Side-chain swaps in an antibody Fv against a Vibrio DUF4160 domain-containing protein

A surface rich in charged and polar side chains is awkward to bind, because each group that gets buried gives up water and needs something in return. That was the problem on this DUF4160 domain-containing protein from Vibrio, where the site ran across strands and helices and mixed lysines, acids and amides with a few nonpolar residues. All structures and binding effects here were computed, not measured.

Target sequence: MITVHREYLLVHRGNRDHAHVKVNPVGHIDIELNSCEACYHSAFEDVHFEKTGQKTKLTGNHHSSSPWQVMLSDNDAKELNHLIKEANEEYEALMRDL

Starting Fv: VH: EVQLVQSGAEVKKPGESLKISCKGSGYIFIKFYVGWVRQMPGKGLEWMGMIDPADSDTRYSPSFQGQVTISADKSITTAYLQWSSLKASDTAMYYCARVDFRIFRYAMDPWGQGTLVTVSS VL: DIVMTQTPLSSPVTLGQPASISCRSSQSLLFLTALEALSWLQQRPGQPPRLLIYKASNRASGVPDRFSGSGAGTDFTLKISRVEAEDVGVYYCMQILDAPYTFGGGTKVEIK

This is the structural model for those sequences.
Amino acid sequence: MITVHREYLLVHRGNRDHAHVKVNPVGHIDIELNSCEACYHSAFEDVHFEKTGQKTKLTGNHHSSSPWQVMLSDNDAKELNHLIKEANEEYEALMRDL
Amino acid sequence: EVQLVQSGAEVKKPGESLKISCKGSGYIFIKFYVGWVRQMPGKGLEWMGMIDPADSDTRYSPSFQGQVTISADKSITTAYLQWSSLKASDTAMYYCARVDFRIFRYAMDPWGQGTLVTVSS
Amino acid sequence: DIVMTQTPLSSPVTLGQPASISCRSSQSLLFLTALEALSWLQQRPGQPPRLLIYKASNRASGVPDRFSGSGAGTDFTLKISRVEAEDVGVYYCMQILDAPYTFGGGTKVEIK
């Protein structure tokens, strides 16, 4: 099980804003904005996906008092959802001890 | 237990103001939107809008934009629906519901018990 | 706005017999790769709406297994395999894909 790394362009954030997203196979994502190391951290079940026009708004609660929000293209949100779903399915399969 | 408890029934006259409440408990309030739904007597359900209590980002159905105000006070885990000047046509049952955009859930759940608003001369 | 069309408007059913309710959307409710943003709600007389089915086919907690949802895209079905007296009420489909979120017109299930 390997942590997956992706770079996503932030929609409607400054011209060169990117998010570095880490999908941890044990049920977590990390979001790093503008070269910030481990800025936000959320369990998979705490990440929300809301369709907003032709974009997808992602929100999470890195800390109970520190929610985070990023706006991704629909294609990037679709990829991230796929990575989370695969990571969650692999973890569930492993824990079943087949 | 996740609950939404709404304020009690209201009897008002046209032109009066009103603010009704929806208090959440048993979950982290700022993680979820709170939505408001109208049900006119003998009619179906109509989505009015919703608010993200974390930052007060508020969305309105076009049918209700400018007709009501949706707000929240996260320090007391409460959302509000407010009219500045009630009309007789505002007579309805009003529900709040938690809007869950997690990909493993993706639904409005739970629902409040409803607040009956009656506006008549 | 996504228009939700629900049929029938009324479904009188003999106790123990099945009921089937159709919901059609004016646009696909598919979000991401496999998320159908379609819910079924039950409203018993004098009560608030209650979530029965989310994401087209998943039963909410505490919902009996006689309730099942199916469908994808624009065409969805709620089935009650054996109608019981407590199932009397109005059933709504609802989309939460794109705001304004919208409901079907409702189907009244009653015992004949």

Residues are numbered sequentially along each chain, not by an antibody scheme. Each round made one swap in the template, meaning the best design up to that point.

Round 1. Heavy-chain phenylalanine 32 to asparagine altered a CDR-H1 residue that had rested against target His48. Provided this swap was present, the binder's hold was predicted to loosen sharply, and the template stayed. The variant gave no reliable pose, but a small amide probably could not replace the broad face that the ring had offered the histidine.

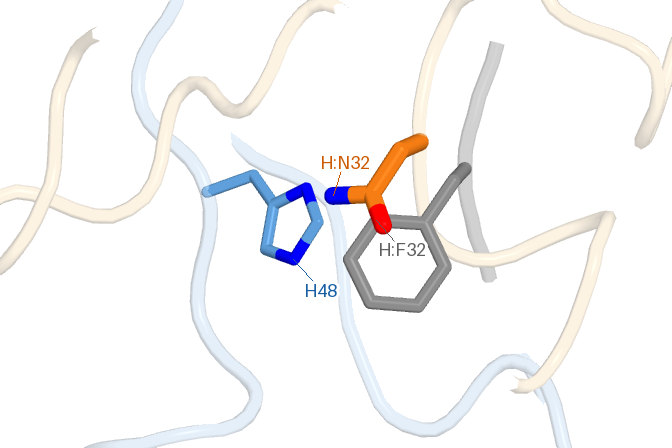
Heavy-chain phenylalanine 32 to asparagine beside target His48, with the old side chain gray, the new one orange and target residues blue. Throughout, dashed lines are the polar contacts of just the one model drawn; a bond that most other predictions lack is treated as absent in the text.

Round 2. Heavy-chain tyrosine 106 to methionine, in CDR-H3, replaced a residue hydrogen-bonded to the backbone of target Phe49. The binder with methionine was a far weaker predicted hit than the template and was dropped. It could not be placed with confidence. Methionine has no side-chain donor, so the missing hydroxyl was a likely cause, although the ring went too.

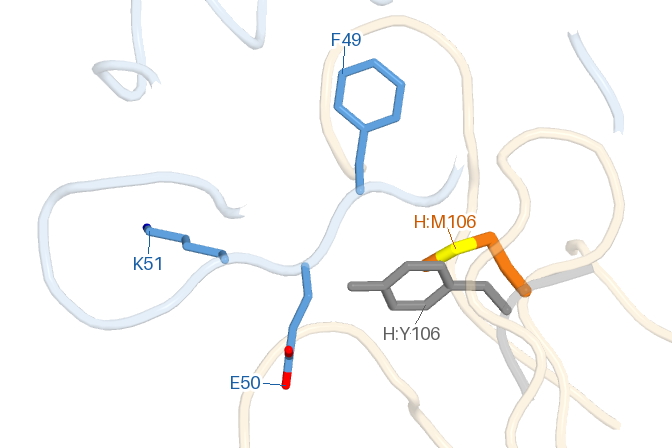
Heavy-chain tyrosine 106 to methionine, with target Phe49, Glu50 and Lys51.

Round 3. Heavy-chain lysine 31 to valine took away a CDR-H1 salt bridge to target Asp46. By the prediction, this swap probably improved binding greatly, and it entered the template. Valine settled against target Asn61, while heavy-chain Phe104 added contact with target Glu45. An exposed salt bridge on a flexible lysine is often worth little, and a compact side chain may have let the loops seat better.

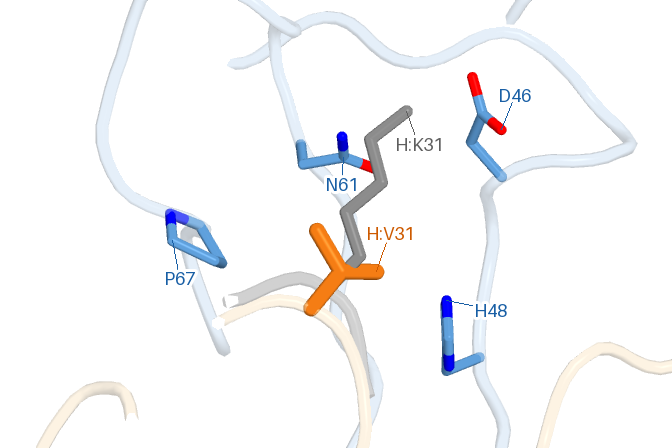
Heavy-chain lysine 31 to valine, with target Asp46, His48, Asn61 and Pro67.

Round 4. Light-chain leucine 32 to glutamine changed a CDR-L1 residue nestled among target Phe49, Ala77, Lys78 and Asn81. The computed outcome was a large loss of binding, so leucine stayed. No trustworthy pose emerged. The patch was largely lined with carbon, and burying an amide there presumably cost more than it returned.

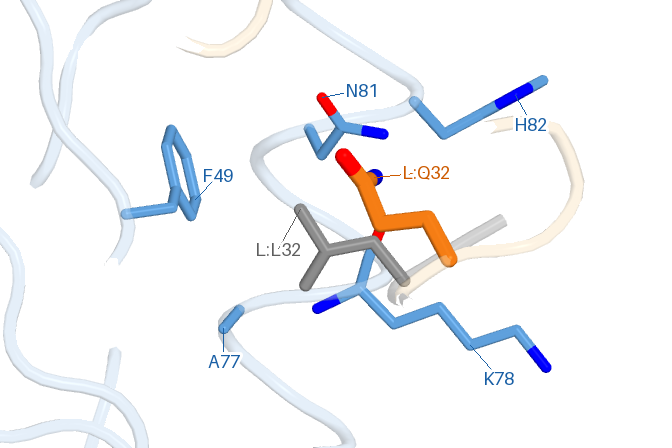
Light-chain leucine 32 to glutamine, laid onto the earlier design's pose, with target Phe49, Ala77, Lys78 and Asn81.

Round 5. Heavy-chain isoleucine 28 to glutamate put a charge where CDR-H1 had leaned on target His63. Once glutamate was introduced, the Fv became a weaker binder in the model, and the swap was discarded. Glutamate hydrogen-bonded to target Asn61, but the His63 contact went, and light-chain Leu32 left target Lys78. The new bond apparently did not repay the lost packing.

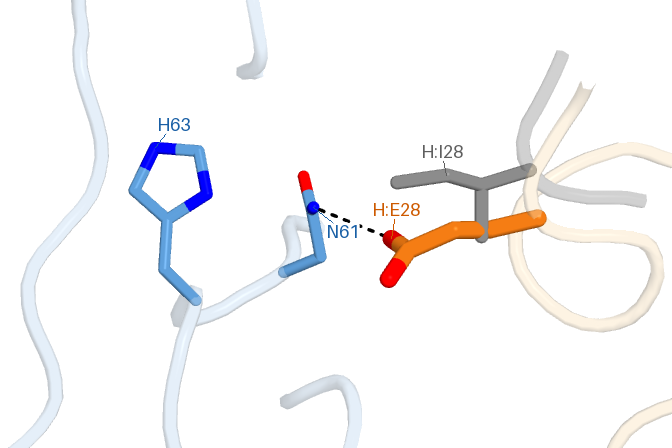
Heavy-chain isoleucine 28 to glutamate, with target Asn61 and His63.

Round 6. Heavy-chain aspartate 100 to asparagine neutralized a CDR-H3 residue that only grazed target His48. Judged against the template, the variant's predicted hold was looser, so aspartate remained. Asparagine made no lasting target contact. Heavy-chain Arg102 gained polar bonds to target Asp46, His48 and the Glu45 backbone, while heavy-chain Phe104 lost target Asn88 and light-chain Leu32 lost target Lys78. The aspartate may have served mainly to organize its own loop.

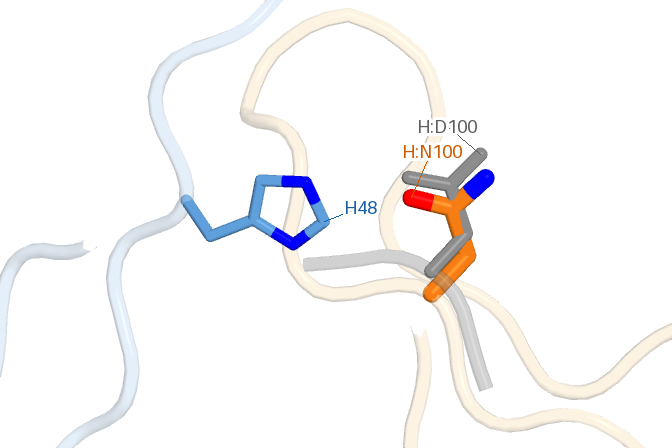
Heavy-chain aspartate 100 to asparagine, beside target His48.

Round 7. Heavy-chain phenylalanine 101 to isoleucine altered a CDR-H3 residue that paired backbone to backbone with target Phe49 and lay against Glu50. Provided isoleucine was present, the hold was expected to loosen greatly, and the template stood. The backbone bond and Glu50 contact survived, isoleucine reached target His48, and light-chain Phe31 also met Glu50. These contacts did not explain the loss, though branching next to the backbone may have fitted poorly.

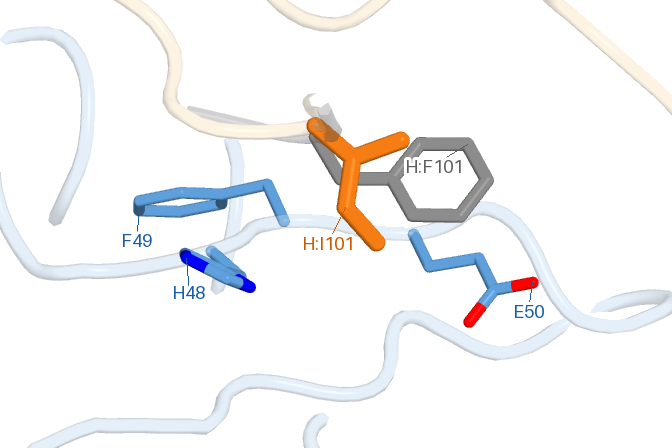
Heavy-chain phenylalanine 101 to isoleucine, with target His48, Phe49 and Glu50.

Round 8. Heavy-chain phenylalanine 101 to tryptophan enlarged the same ring over target Glu50. The binder with tryptophan was a weaker computed hit than the template and was set aside. It kept the backbone bond and touched both target Phe49 and Glu50, but heavy-chain Tyr33 lost its hydrogen bond and packing with Glu50. The bigger ring seemed to have crowded out a useful neighbor.

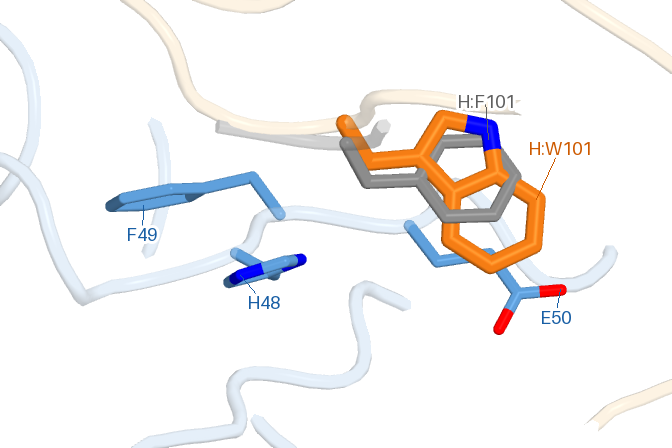
Heavy-chain phenylalanine 101 to tryptophan, with target His48, Phe49 and Glu50.

Round 9. Light-chain leucine 32 to tyrosine returned to the position among target Phe49, Ala77, Lys78 and Asn81. As modelled, the swap probably improved binding, and it was carried forward. Tyrosine kept those partners and both touched and hydrogen-bonded to target Thr56. Heavy-chain Ile103 gained a backbone bond with target Val47 and contact with Asn81, although light-chain Phe31 left target Phe49. The ring likely preserved the nonpolar packing while delivering its hydroxyl to a partner.

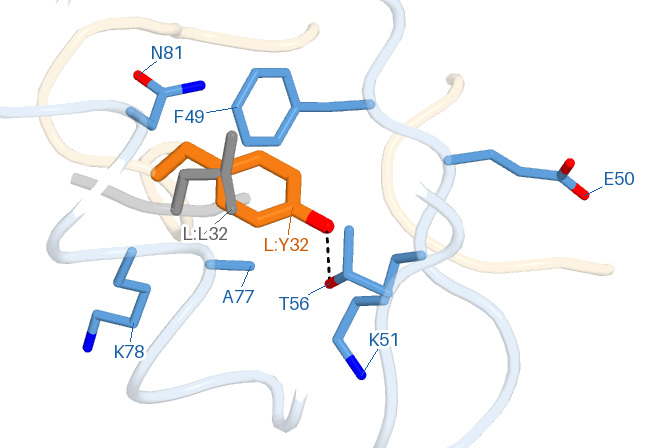
Light-chain leucine 32 to tyrosine, with target Phe49, Thr56, Ala77, Lys78 and Asn81.

Round 10. Heavy-chain phenylalanine 104 to histidine changed a CDR-H3 ring lying against target Phe44, Glu45 and Asn88. The predicted outcome was a severe loss of binding, and phenylalanine was retained. There was no dependable pose to inspect. Histidine is smaller and much more polar, so it was plausibly a poor partner for the target's phenyl ring.

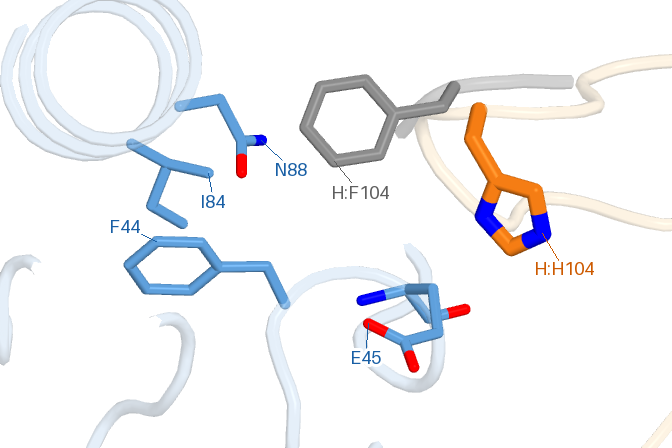
Heavy-chain phenylalanine 104 to histidine, with target Phe44, Glu45, Ile84 and Asn88.

Round 11. Light-chain alanine 34 to glutamine lengthened a CDR-L1 residue that just brushed target Lys85. Once glutamine was introduced, the Fv became a far weaker predicted binder, so alanine stayed. Glutamine pressed against Lys85, while heavy-chain Ile103 lost its backbone bond to target Val47. Extra bulk against the helix may have nudged CDR-H3 out of position.

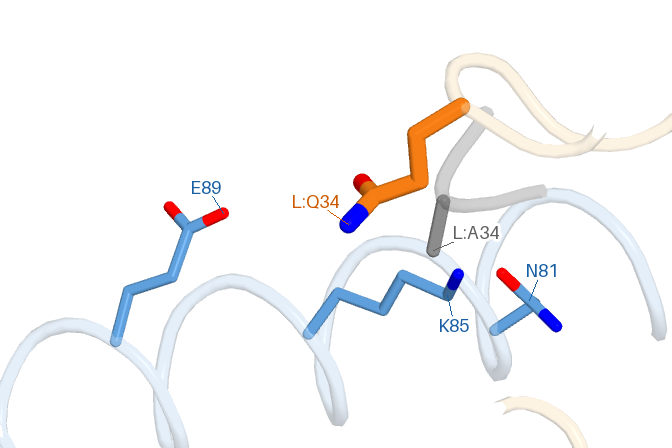
Light-chain alanine 34 to glutamine, with target Asn81, Lys85 and Glu89.

Round 12. Heavy-chain aspartate 52 to phenylalanine replaced a CDR-H2 residue salt-bridged to target Lys57. Judged against the template, the variant's computed hold was firmer, and it became the new template. The ring lay against target Lys57 and Pro67. Heavy-chain Ala54 also reached Pro67, and heavy-chain Val31, by then resting on target His62, moved to Asn61 and Pro67. A nonpolar cluster around the proline likely outweighed the lost bridge, especially as heavy-chain Asp57 still paired with the lysine.

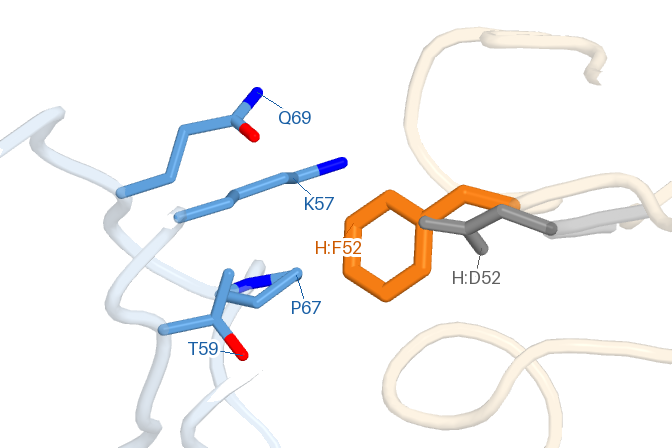
Heavy-chain aspartate 52 to phenylalanine, with target Lys57, Thr59, Pro67 and Gln69.

Round 13. Light-chain tyrosine 32 to threonine shortened a residue that touched target Phe49, Thr56, Ala77, Lys78 and Asn81 and hydrogen-bonded to Thr56 and the Lys51 backbone. Provided threonine was present, the hold was predicted to loosen, and tyrosine was kept. Threonine reached only Lys78 and Asn81, and among other shifts heavy-chain Ile103 lost its backbone bond to target Val47. The side chain was probably too short to span the gap between helix and strand.

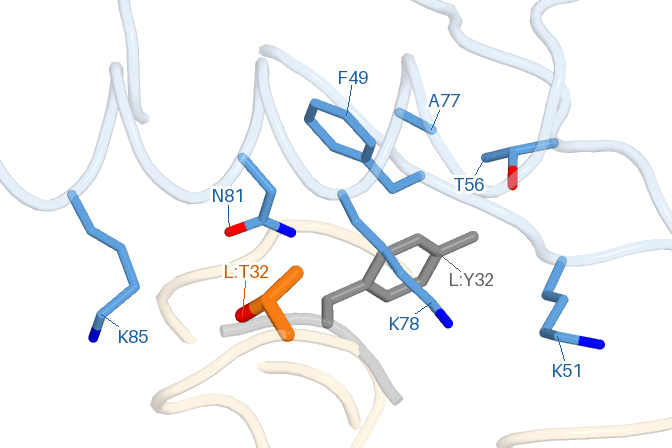
Light-chain tyrosine 32 to threonine, with target Phe49, Lys51, Thr56, Ala77, Lys78 and Asn81.

Round 14. Heavy-chain phenylalanine 101 to tyrosine added a hydroxyl to the ring on target Glu50. The binder with tyrosine was a weaker modelled hit than the template and went no further. It kept the backbone bond and touched target His48, Phe49 and Glu50, but light-chain Phe31, Thr33 and Leu97 lost packing with target Lys78, Lys85 and Lys51, respectively. Making room for the hydroxyl may have shifted the light chain.

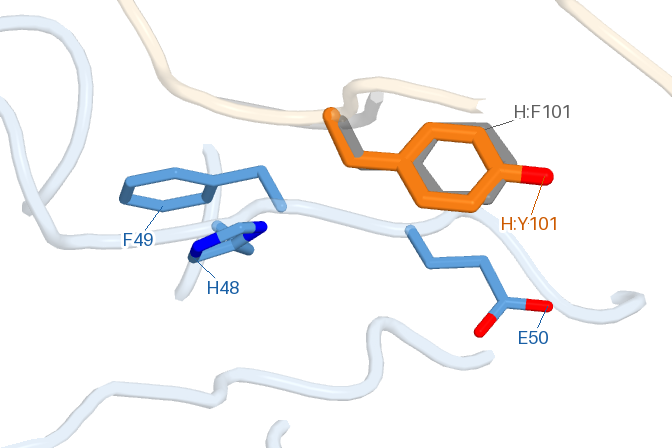
Heavy-chain phenylalanine 101 to tyrosine, with target His48, Phe49 and Glu50.

Round 15. Heavy-chain arginine 102 to tyrosine replaced a CDR-H3 residue lying along target His48. According to the computation, this probably impaired binding badly, and arginine remained. Tyrosine turned to target Phe44 and Glu45, while heavy-chain Phe104 lost Phe44 and heavy-chain Ile103 lost its bond to target Val47 and contact with Lys85. The new ring appeared to compete for a patch that its neighbor already occupied.

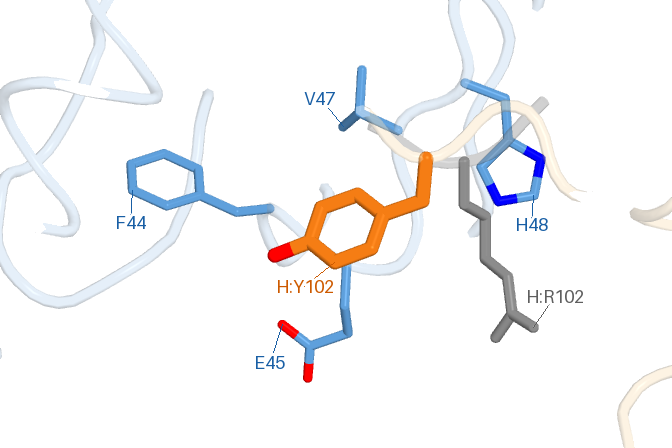
Heavy-chain arginine 102 to tyrosine, with target Phe44, Glu45, Val47 and His48.

Round 16. Heavy-chain phenylalanine 101 to glutamine exchanged the ring on target Glu50 for a flexible amide. The expected outcome was a loss of binding, leaving the template unchanged. Glutamine kept the Glu50 contact and the backbone bond to target Phe49. However, light-chain Phe31 moved from target Asp74 and Lys78 to Phe49, and light-chain Thr33 left target His82. This suggested that the phenyl ring helped set how the whole Fv sat.

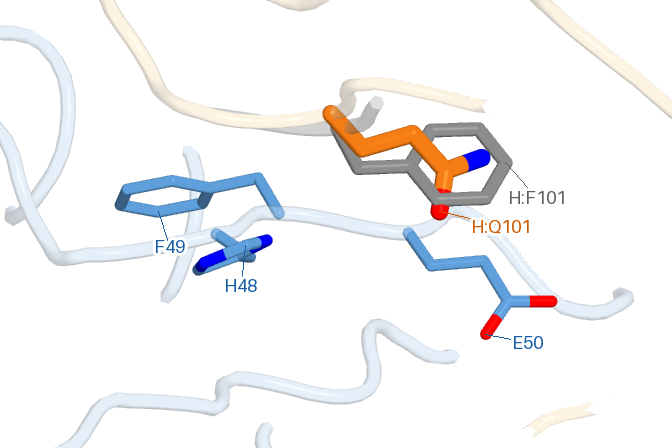
Heavy-chain phenylalanine 101 to glutamine, with target His48, Phe49 and Glu50.

Round 17. Light-chain aspartate 98 to leucine changed a CDR-L3 residue in marginal contact with target Lys51 and Gly53. Once leucine was introduced, the Fv became a weaker binder by prediction, so aspartate stayed. Leucine leaned on Lys51, but light-chain Phe31 lost target Asp74 and Lys78, and heavy-chain Ile103 lost target Lys85. The acid may have supplied a loose attraction to the nearby lysine that packing could not replace.

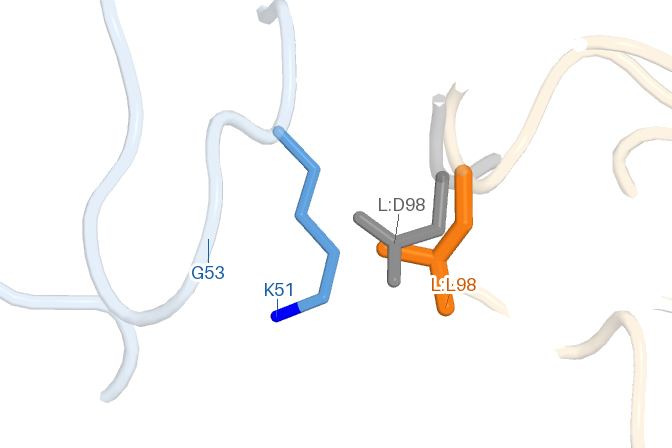
Light-chain aspartate 98 to leucine, with target Lys51 and Gly53.

Round 18. Heavy-chain aspartate 57 to tyrosine replaced the CDR-H2 acid that formed a salt bridge with target Lys57. Judged against the template, the variant's predicted hold was far looser, and the swap was rejected. No convincing pose was found. With heavy-chain position 52 already a phenylalanine, the swap likely left a partly covered lysine without a countercharge from the binder, close to the positive heavy-chain Arg59.

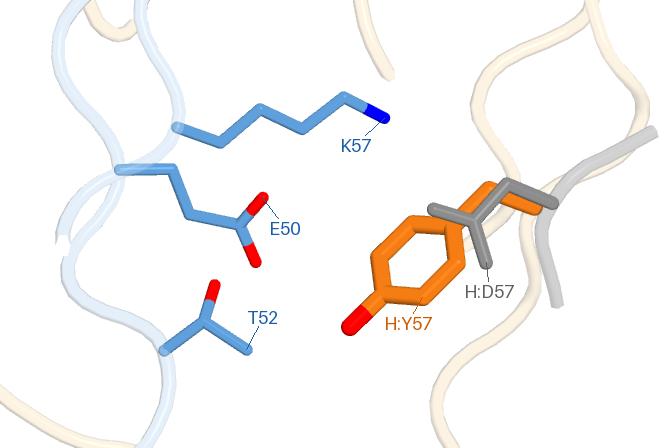
Heavy-chain aspartate 57 to tyrosine, with target Glu50, Thr52 and Lys57.

The best design overall was the template from round 12, which carried heavy-chain lysine 31 to valine, light-chain leucine 32 to tyrosine and heavy-chain aspartate 52 to phenylalanine. It was predicted to bind far better than the start, and its interface was modelled with confidence.

Final Fv: VH: EVQLVQSGAEVKKPGESLKISCKGSGYIFIVFYVGWVRQMPGKGLEWMGMIFPADSDTRYSPSFQGQVTISADKSITTAYLQWSSLKASDTAMYYCARVDFRIFRYAMDPWGQGTLVTVSS VL: DIVMTQTPLSSPVTLGQPASISCRSSQSLLFYTALEALSWLQQRPGQPPRLLIYKASNRASGVPDRFSGSGAGTDFTLKISRVEAEDVGVYYCMQILDAPYTFGGGTKVEIK

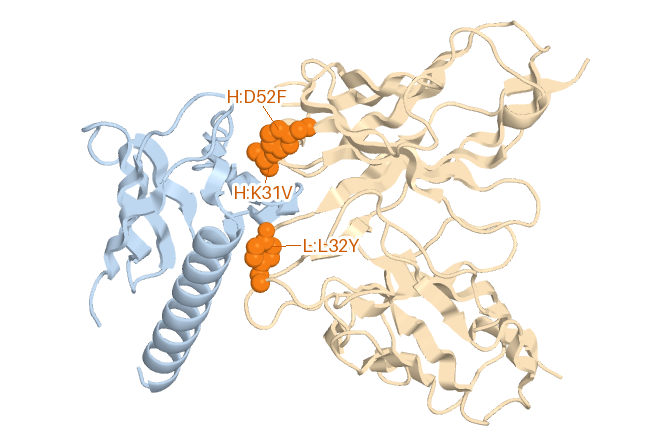
The whole final complex, with the target pale blue, the binder pale orange and the side chains that differ from the start as orange spheres.

At the center of this site, the predictions favored a CDR-H3 that bonded to the target backbone at Val47 and Phe49 through heavy-chain Ile103, Phe101 and Tyr106. Heavy-chain position 101 preferred phenylalanine to every replacement tried, even though all kept the backbone bond. Phenyl rings were also favored over smaller polar groups at heavy-chain 32 and 104, facing target His48 and Phe44.

On the flanks, the predictions favored a large ring with a hydrogen-bonding tip at light-chain 32, reaching target Phe49 and Thr56, and nonpolar side chains at heavy-chain 31 and 52 around target Pro67. Salt bridges differed in value: two were profitably traded for packing, but the remaining acid facing target Lys57, heavy-chain Asp57, was best kept.

The predictions argued against added bulk at light-chain 34, a competing ring at heavy-chain 102, an acid at heavy-chain 28, and removal of the acids at heavy-chain 100 and light-chain 98, little as those two touched the target. Several such swaps gained a contact while disturbing others, so the predictions favored new packing only where the CDR-H3 backbone bonds and the light chain's seat on the helix were preserved.